Engineer: The target is the thiamine biosynthesis protein ThiS from Methanobacterium, and the starting design is a 92-residue minibinder.

Target sequence: MRIKIINAPFKEDGVQELKINSISVSDLLKKLEIPVFMVIVTRNGRVAGEHEILADEDNVQISGMGCC

Starting design: SRAMRRIMRAMKKIYEEDMMEEEEEEEANAAQEGGESDKARAIRILRRKKRITQKLGRKALKKGLPRKLVRRYVRRMVRAINRAIRIVRRAN

Predicted complex (target, then binder):
Amino acid sequence: MRIKIINAPFKEDGVQELKINSISVSDLLKKLEIPVFMVIVTRNGRVAGEHEILADEDNVQISGMGCC
Amino acid sequence: SRAMRRIMRAMKKIYEEDMMEEEEEEEANAAQEGGESDKARAIRILRRKKRITQKLGRKALKKGLPRKLVRRYVRRMVRAINRAIRIVRRAN
Repeated sequence: MRIKIINAPFKEDGVQELKINSISVSDLLKKLEIPVFMVIVTRNGRVAGEHEILADEDNVQISGMGCC
Repeated sequence: SRAMRRIMRAMKKIYEEDMMEEEEEEEANAAQEGGESDKARAIRILRRKKRITQKLGRKALKKGLPRKLVRRYVRRMVRAINRAIRIVRRAN
């Protein structure tokens, strides 16, 4: 699963590749140690909620809000 | 700013210890409602992040974190979330 990270707290920008076929948004953020309230996650260009299940084929982006 | 990053780590810990379980349950219940458009859902999710940020700011102040930094963080986050909401509302 490929995750594009933009301006997220505690993380460098770029694409991360994870060996995961399926994961919830909340579990992904926990795995990356990113607080849910500090970022917006999009799934295929749509804002994704914490309980949404991300599949390997999804275009996933994690965007910070530029506070720091 | 190393000071702001330290505040963000402390606030992350407060969220995880004091708020995360309740907020995850609330979102699961809200997500069960049908008939919600993509726009309405995006706005609901963004408003939830704003509410969490404001509540967490109050808890952080109660726990004695530096007021100036906590208020700066909350203000910046709320402004960014409000901007995101405006973008979603203007999308056709």

How does it sit?

Analyst: Every structure and binding effect here is computed, and none is measured. The binder uses three helices. The first runs from target F10 past P35 and F37 to K30 and H51. The second lies against target F37, I40 and the loop from R46 to E52, where it makes salt bridges. The third covers target M38, M65 and C67.

Engineer: What do the binder edits E27Q and M77I do?

Analyst: The mutant ranks level with the start, which remains the incumbent. In helix 1, Q27 touches target E50 instead of H51. In helix 3, the shorter, branched I77 keeps target M65 but loses M38 and C67. Binder R76 also loses its hydrogen bond to the target C67 backbone, with no evident net cost.

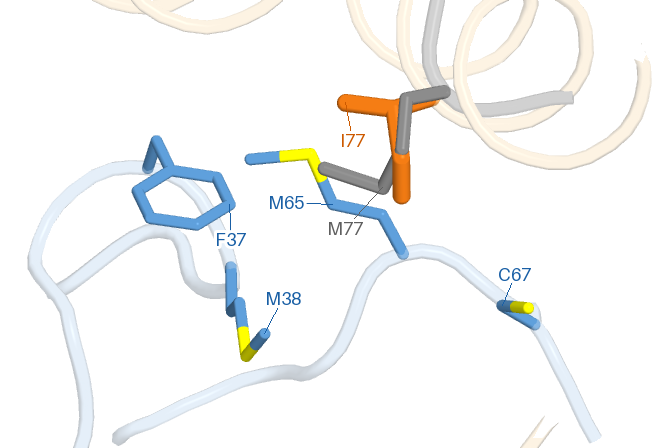
M77I beside target F37, M38, M65 and C67, with the old side chain gray, the new one orange and target residues blue. These views use one predicted model apiece and draw its polar contacts as dashes; some don't hold up in repeat predictions, and the text doesn't count them.

Engineer: And E24A with E27R, both in helix 1?

Analyst: Predicted affinity decreases. R27 rests on target H51 as the glutamate does, but A24 cannot form the salt bridge to target K30. That lost charge pair is a plausible cause, though the edits are not separated.

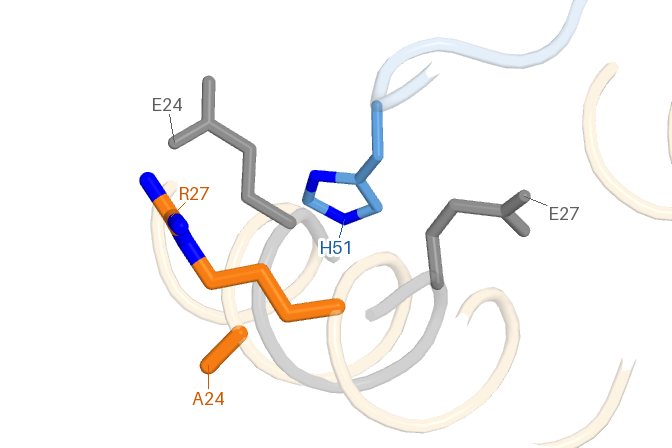
E27R and E24A near target H51, with the old binder laid onto the new pose.

Engineer: What about E27K with I45L?

Analyst: This mutant ranks lower. K27 stays on target H51 and adds a backbone hydrogen bond. In helix 2, L45 keeps target G49 but loses V47, and binder I52 comes off target F37. Poorer nonpolar packing may be responsible, though this mutant and the previous one also share a positive charge at binder position 27.

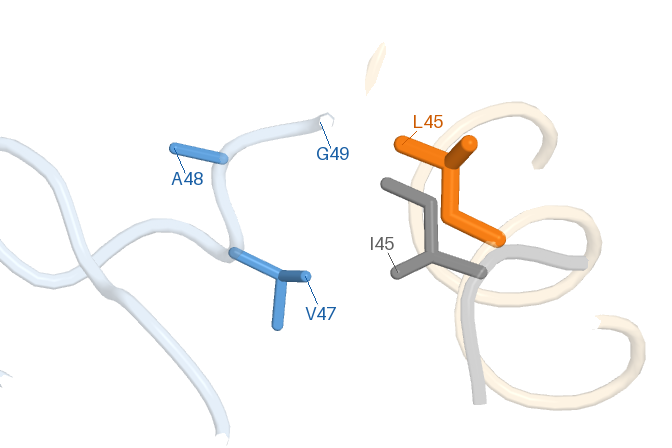
I45L beside target V47, A48 and G49.

Engineer: How does K49Y, in helix 2, fare?

Analyst: Predicted affinity increases, and this mutant becomes the incumbent. The lysine hydrogen-bonds to the backbone of target V36 and V39. The tyrosine gives up those bonds and lies against target V36, F37, I40 and M65. This patch is hydrophobic, so it probably suits a ring better than a charge that must shed water to enter.

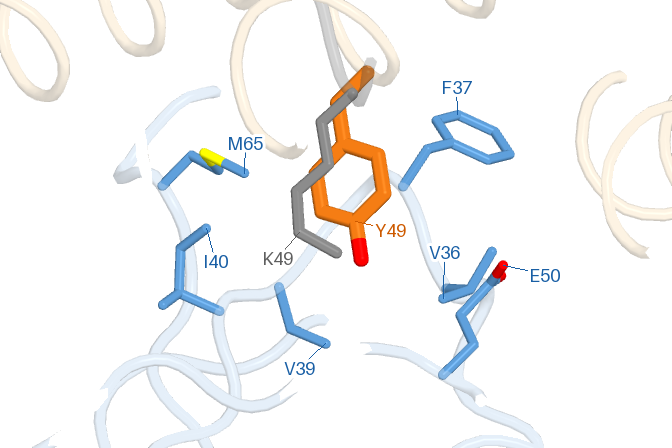
K49Y among target V36, F37, V39, I40, E50 and M65.

Engineer: With Y49 carried forward, what does K12E do in helix 1?

Analyst: The predicted effect is negative. The lysine touches target E33 and P35, while the glutamate keeps only P35. An acid is probably a poor neighbour for the acidic E33. Farther off, binder R41 loses its salt bridge to target E52.

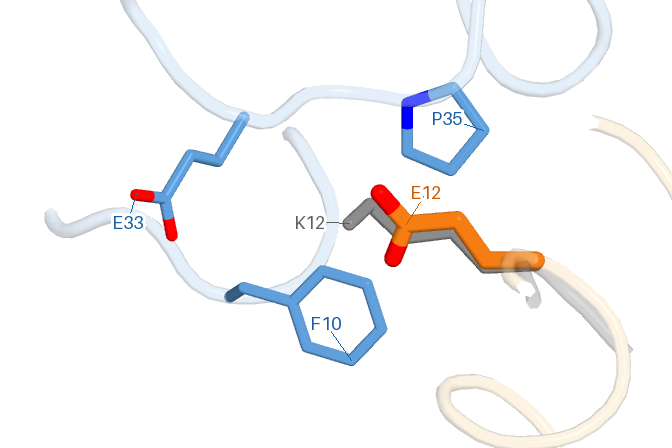
K12E near target F10, E33 and P35.

Engineer: What about R9Q and E23A, in the same helix?

Analyst: The ranking hardly moves, so the incumbent stays. Q9 leans on target F10 just as the arginine does, suggesting that this contact needs no charge. Binder position 23 has no lasting contact with either side chain.

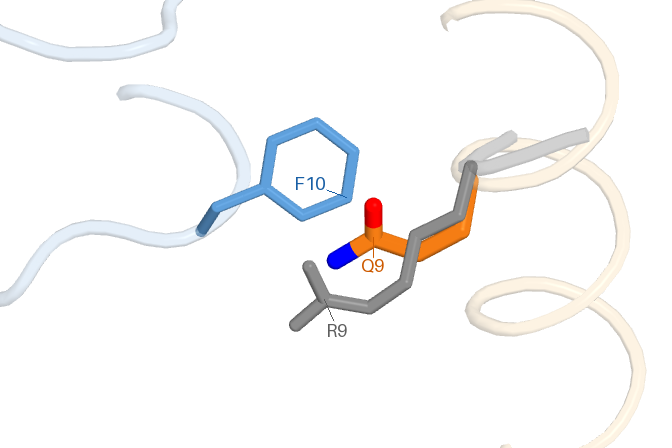
R9Q beside target F10.

Engineer: And Y15R together with A42P?

Analyst: That ranks far worse, and no reliable bound structure emerges. In the incumbent, binder Y15 lies on target V36 and F37, and binder A42 on target V47. Arginine brings charge to a hydrophobic surface, while proline may distort helix 2. Either could be enough.

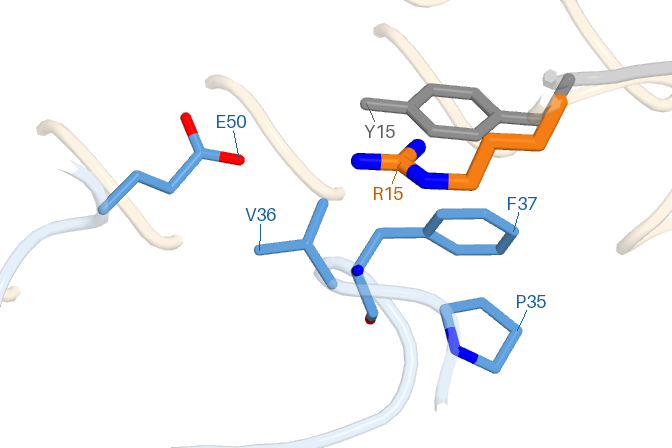
Y15R near target P35, V36, F37 and E50, with the mutant laid onto the earlier design's pose.

Engineer: What does R5K do, near the start of helix 1?

Analyst: Predicted affinity is essentially unchanged. Both side chains are positive, and both only graze target F10.

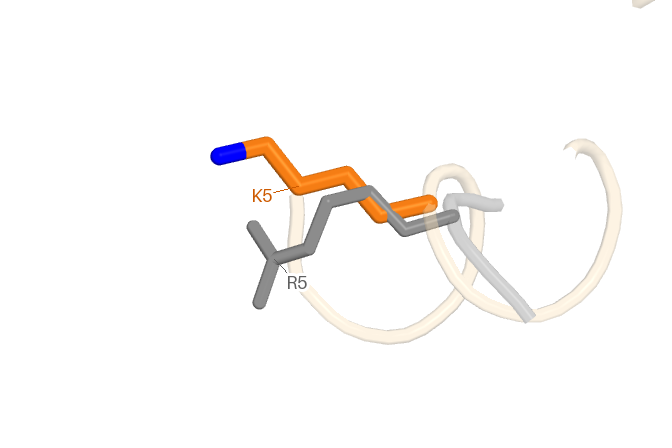
R5K, with no target residue close enough to be drawn.

Engineer: How about A28H?

Analyst: It ranks about the same. Binder position 28 sits against target H51 and keeps its backbone hydrogen bond to it. A main-chain bond needs no particular side chain, which may explain the tolerance.

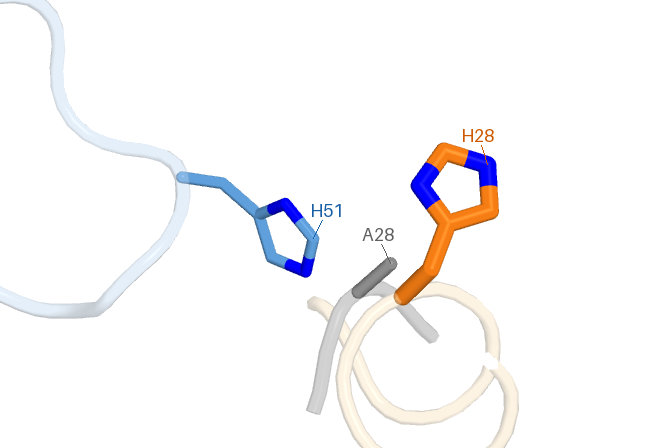
A28H beside target H51.

Engineer: What if K12E comes with I45E?

Analyst: Predicted affinity decreases sharply. Binder E12 again loses target E33. Binder E45 hydrogen-bonds to the backbone of target E50, but also brings like charges together. The pose shifts, and binder A28 leaves target H51. Since K12E alone costs less, the extra loss seems to come from adding I45E, perhaps through repulsion.

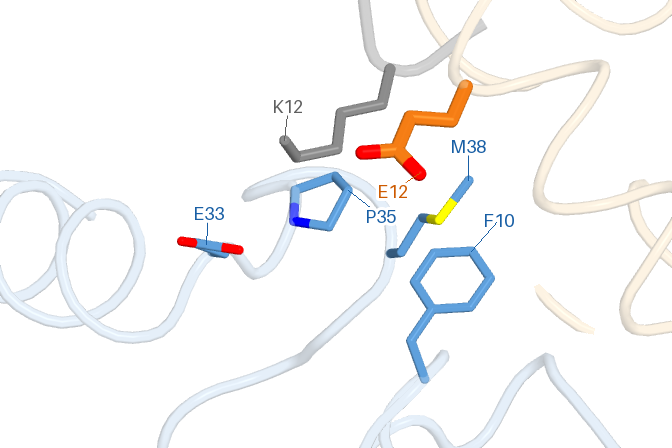
K12E near target F10, E33, P35 and M38.

Engineer: And L56E in helix 2 with Y73H in helix 3?

Analyst: The predicted effect is strongly negative. Binder L56 covers target F37, whereas the glutamate finds no stable partner. Binder Y73 contacts target M38 and C68, whereas the smaller histidine only brushes F37 and M38. Both edits remove hydrophobic cover, a likely cost that cannot be divided between them.

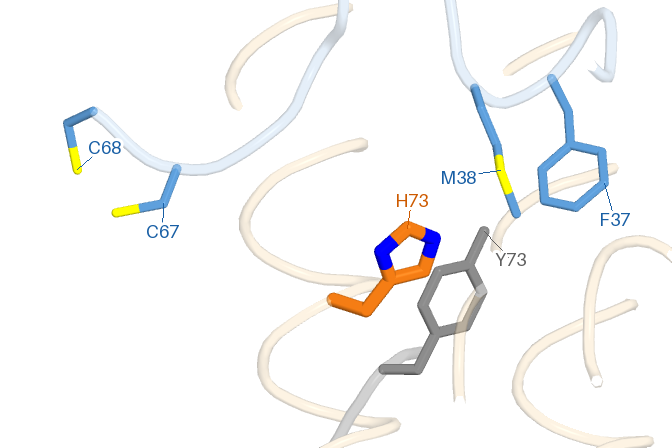
Y73H near target F37, M38, C67 and C68.

Engineer: What do E27I and Y49Q give?

Analyst: The mutant ranks much lower. Binder I27 settles against target E50 and H51. Binder Q49 returns to the lysine's hydrogen bonds with the backbone of target V36 and V39, giving up the tyrosine's packing. That fits a site preferring nonpolar contact, although E27I may contribute.

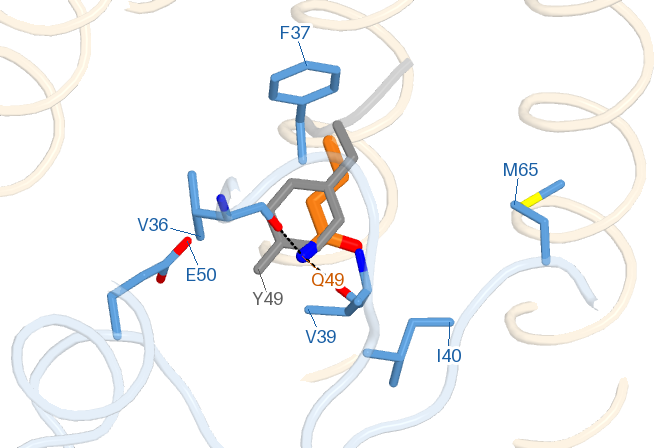
Y49Q among target V36, F37, V39, I40, E50 and M65.

Engineer: How does N29E do?

Analyst: The predicted effect is neutral. Neither side chain at this helix 1 position holds a contact with the target, so the new charge probably meets water.

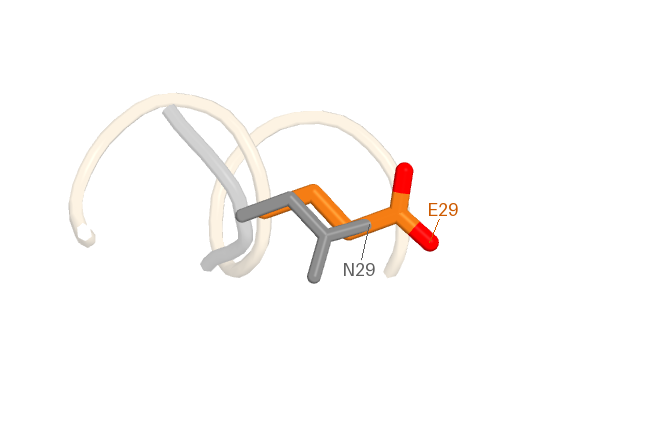
N29E, with no target residue near enough to be drawn.

Engineer: What about R76Y, in helix 3?

Analyst: It ranks worse. The arginine rests on target C67. The tyrosine touches target G66 and C67 and hydrogen-bonds to the backbone from M65 to C67. However, binder Y49 and I81 both lose target M65, and binder Y73 loses target M38. The new bonds appear to come at the expense of more useful packing.

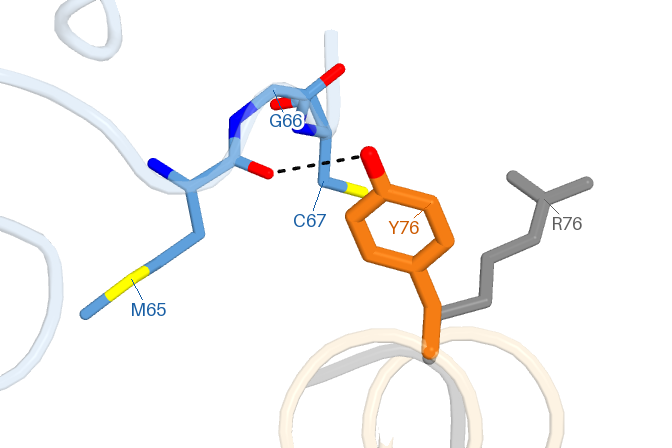
R76Y beside target M65, G66 and C67.

Engineer: And Y49W?

Analyst: Predicted affinity decreases greatly. The model finds no dependable pose, so there are no new contacts to interpret. Tryptophan may be too bulky for the space that tyrosine occupies among target V36, F37, I40 and M65.

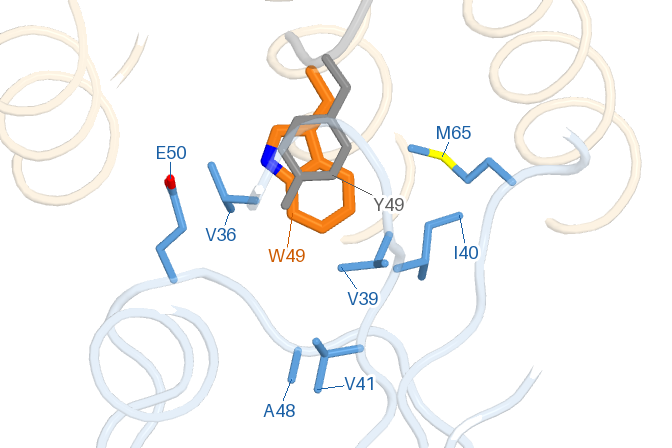
Y49W near target V36, V39, I40, V41, A48, E50 and M65.

Engineer: What happens with M20G and I52E?

Analyst: This mutant ranks far lower. Glycine removes binder M20's contact with target K30 and may loosen helix 1, where E24 loses its salt bridge and A28 its hold on target H51. In helix 2, the new glutamate still touches target F37, but sets a charge against that nonpolar ring. Both edits could do harm.

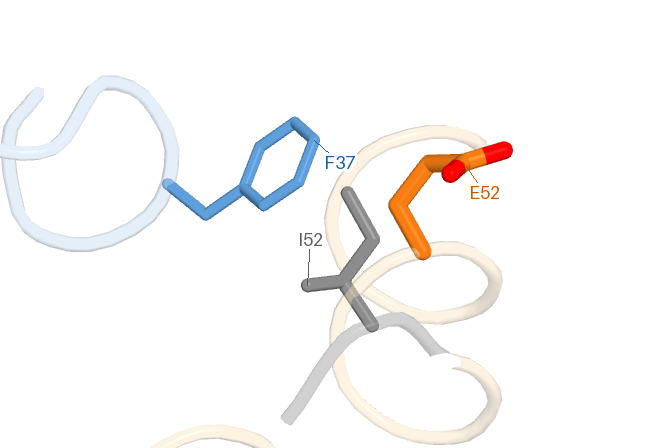
I52E beside target F37.

Engineer: How does Y49P compare?

Analyst: It ranks about even with the incumbent, so Y49 stays. The proline touches only target F37, and the contacts do not explain why losing the rest costs so little, especially within a helix. A large ring is evidently not essential. Avoiding both a flexible polar side chain and excess bulk may matter more.

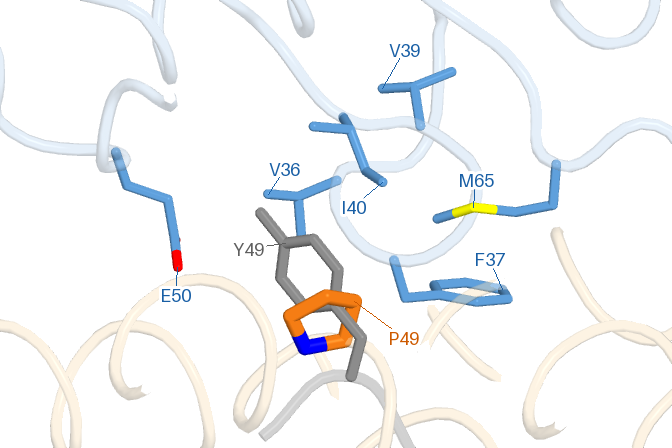
Y49P among target V36, F37, V39, I40, E50 and M65.

Engineer: What about K12R with L46F?

Analyst: The predicted effect is positive, and this mutant is the new incumbent. Binder R12 keeps target P35, reaches F10 and hydrogen-bonds to the E33 backbone. In helix 2, F46 sits on target I40 as the leucine does, with a broader nonpolar face. Arginine's reach and phenylalanine's size may each help, but neither edit is tested alone.

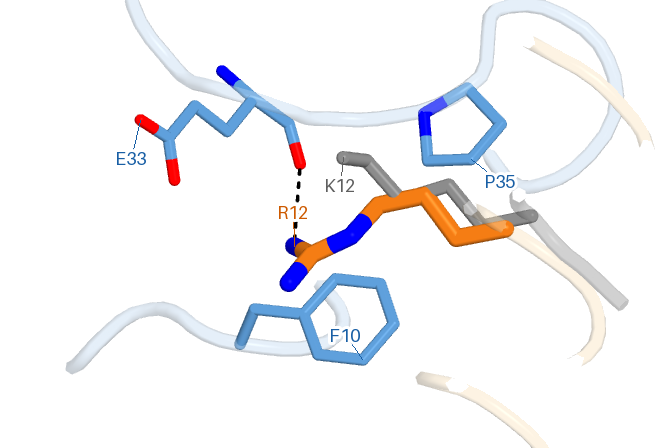
K12R near target F10, E33 and P35.

Engineer: Which design is best overall?

Analyst: That one, carrying K12R, L46F and K49Y. It ranks far better than the start, and its interface is predicted with confidence.

Final design: SRAMRRIMRAMRKIYEEDMMEEEEEEEANAAQEGGESDKARAIRIFRRYKRITQKLGRKALKKGLPRKLVRRYVRRMVRAINRAIRIVRRAN

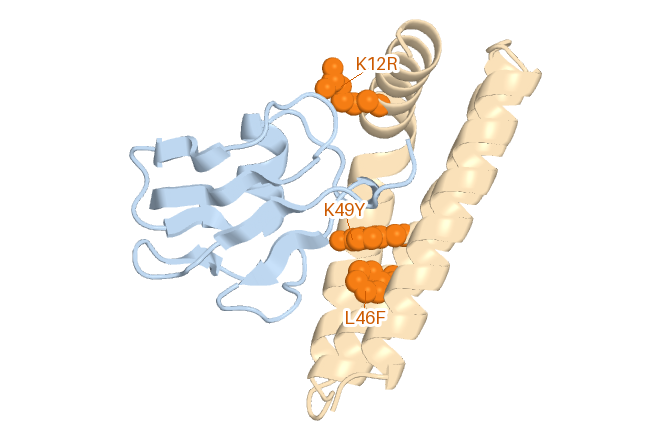
The whole final complex, with the target pale blue, the binder pale orange and side chains that differ from the start as orange spheres.

Engineer: So what does this target want from a binder?

Analyst: The predictions favor nonpolar cover over target F37, M38, I40 and M65, supplied by binder Y15, F46, Y49, I52, L56, M77 and I81. The clearest single gain is tyrosine at binder position 49, where proline is tolerated, lysine ranks lower and tryptophan far lower.

Around that patch, they favor a long positive side chain at binder position 12, near target E33. The best design also keeps binder E24 paired with target K30, and binder D38, R41 and R48 paired with target R46, E52 and E50 respectively. Binder positions 5, 9, 23, 28 and 29 tolerate the substitutions tried.

The predictions disfavor an acid at binder position 12 or near target E50 at position 45, and new hydrogen bonds that displace packing, as with R76Y. On the weaker evidence of paired edits, they also disfavor charges against target F37, histidine in place of binder Y73, and glycine or proline at binder positions 20 and 42 respectively.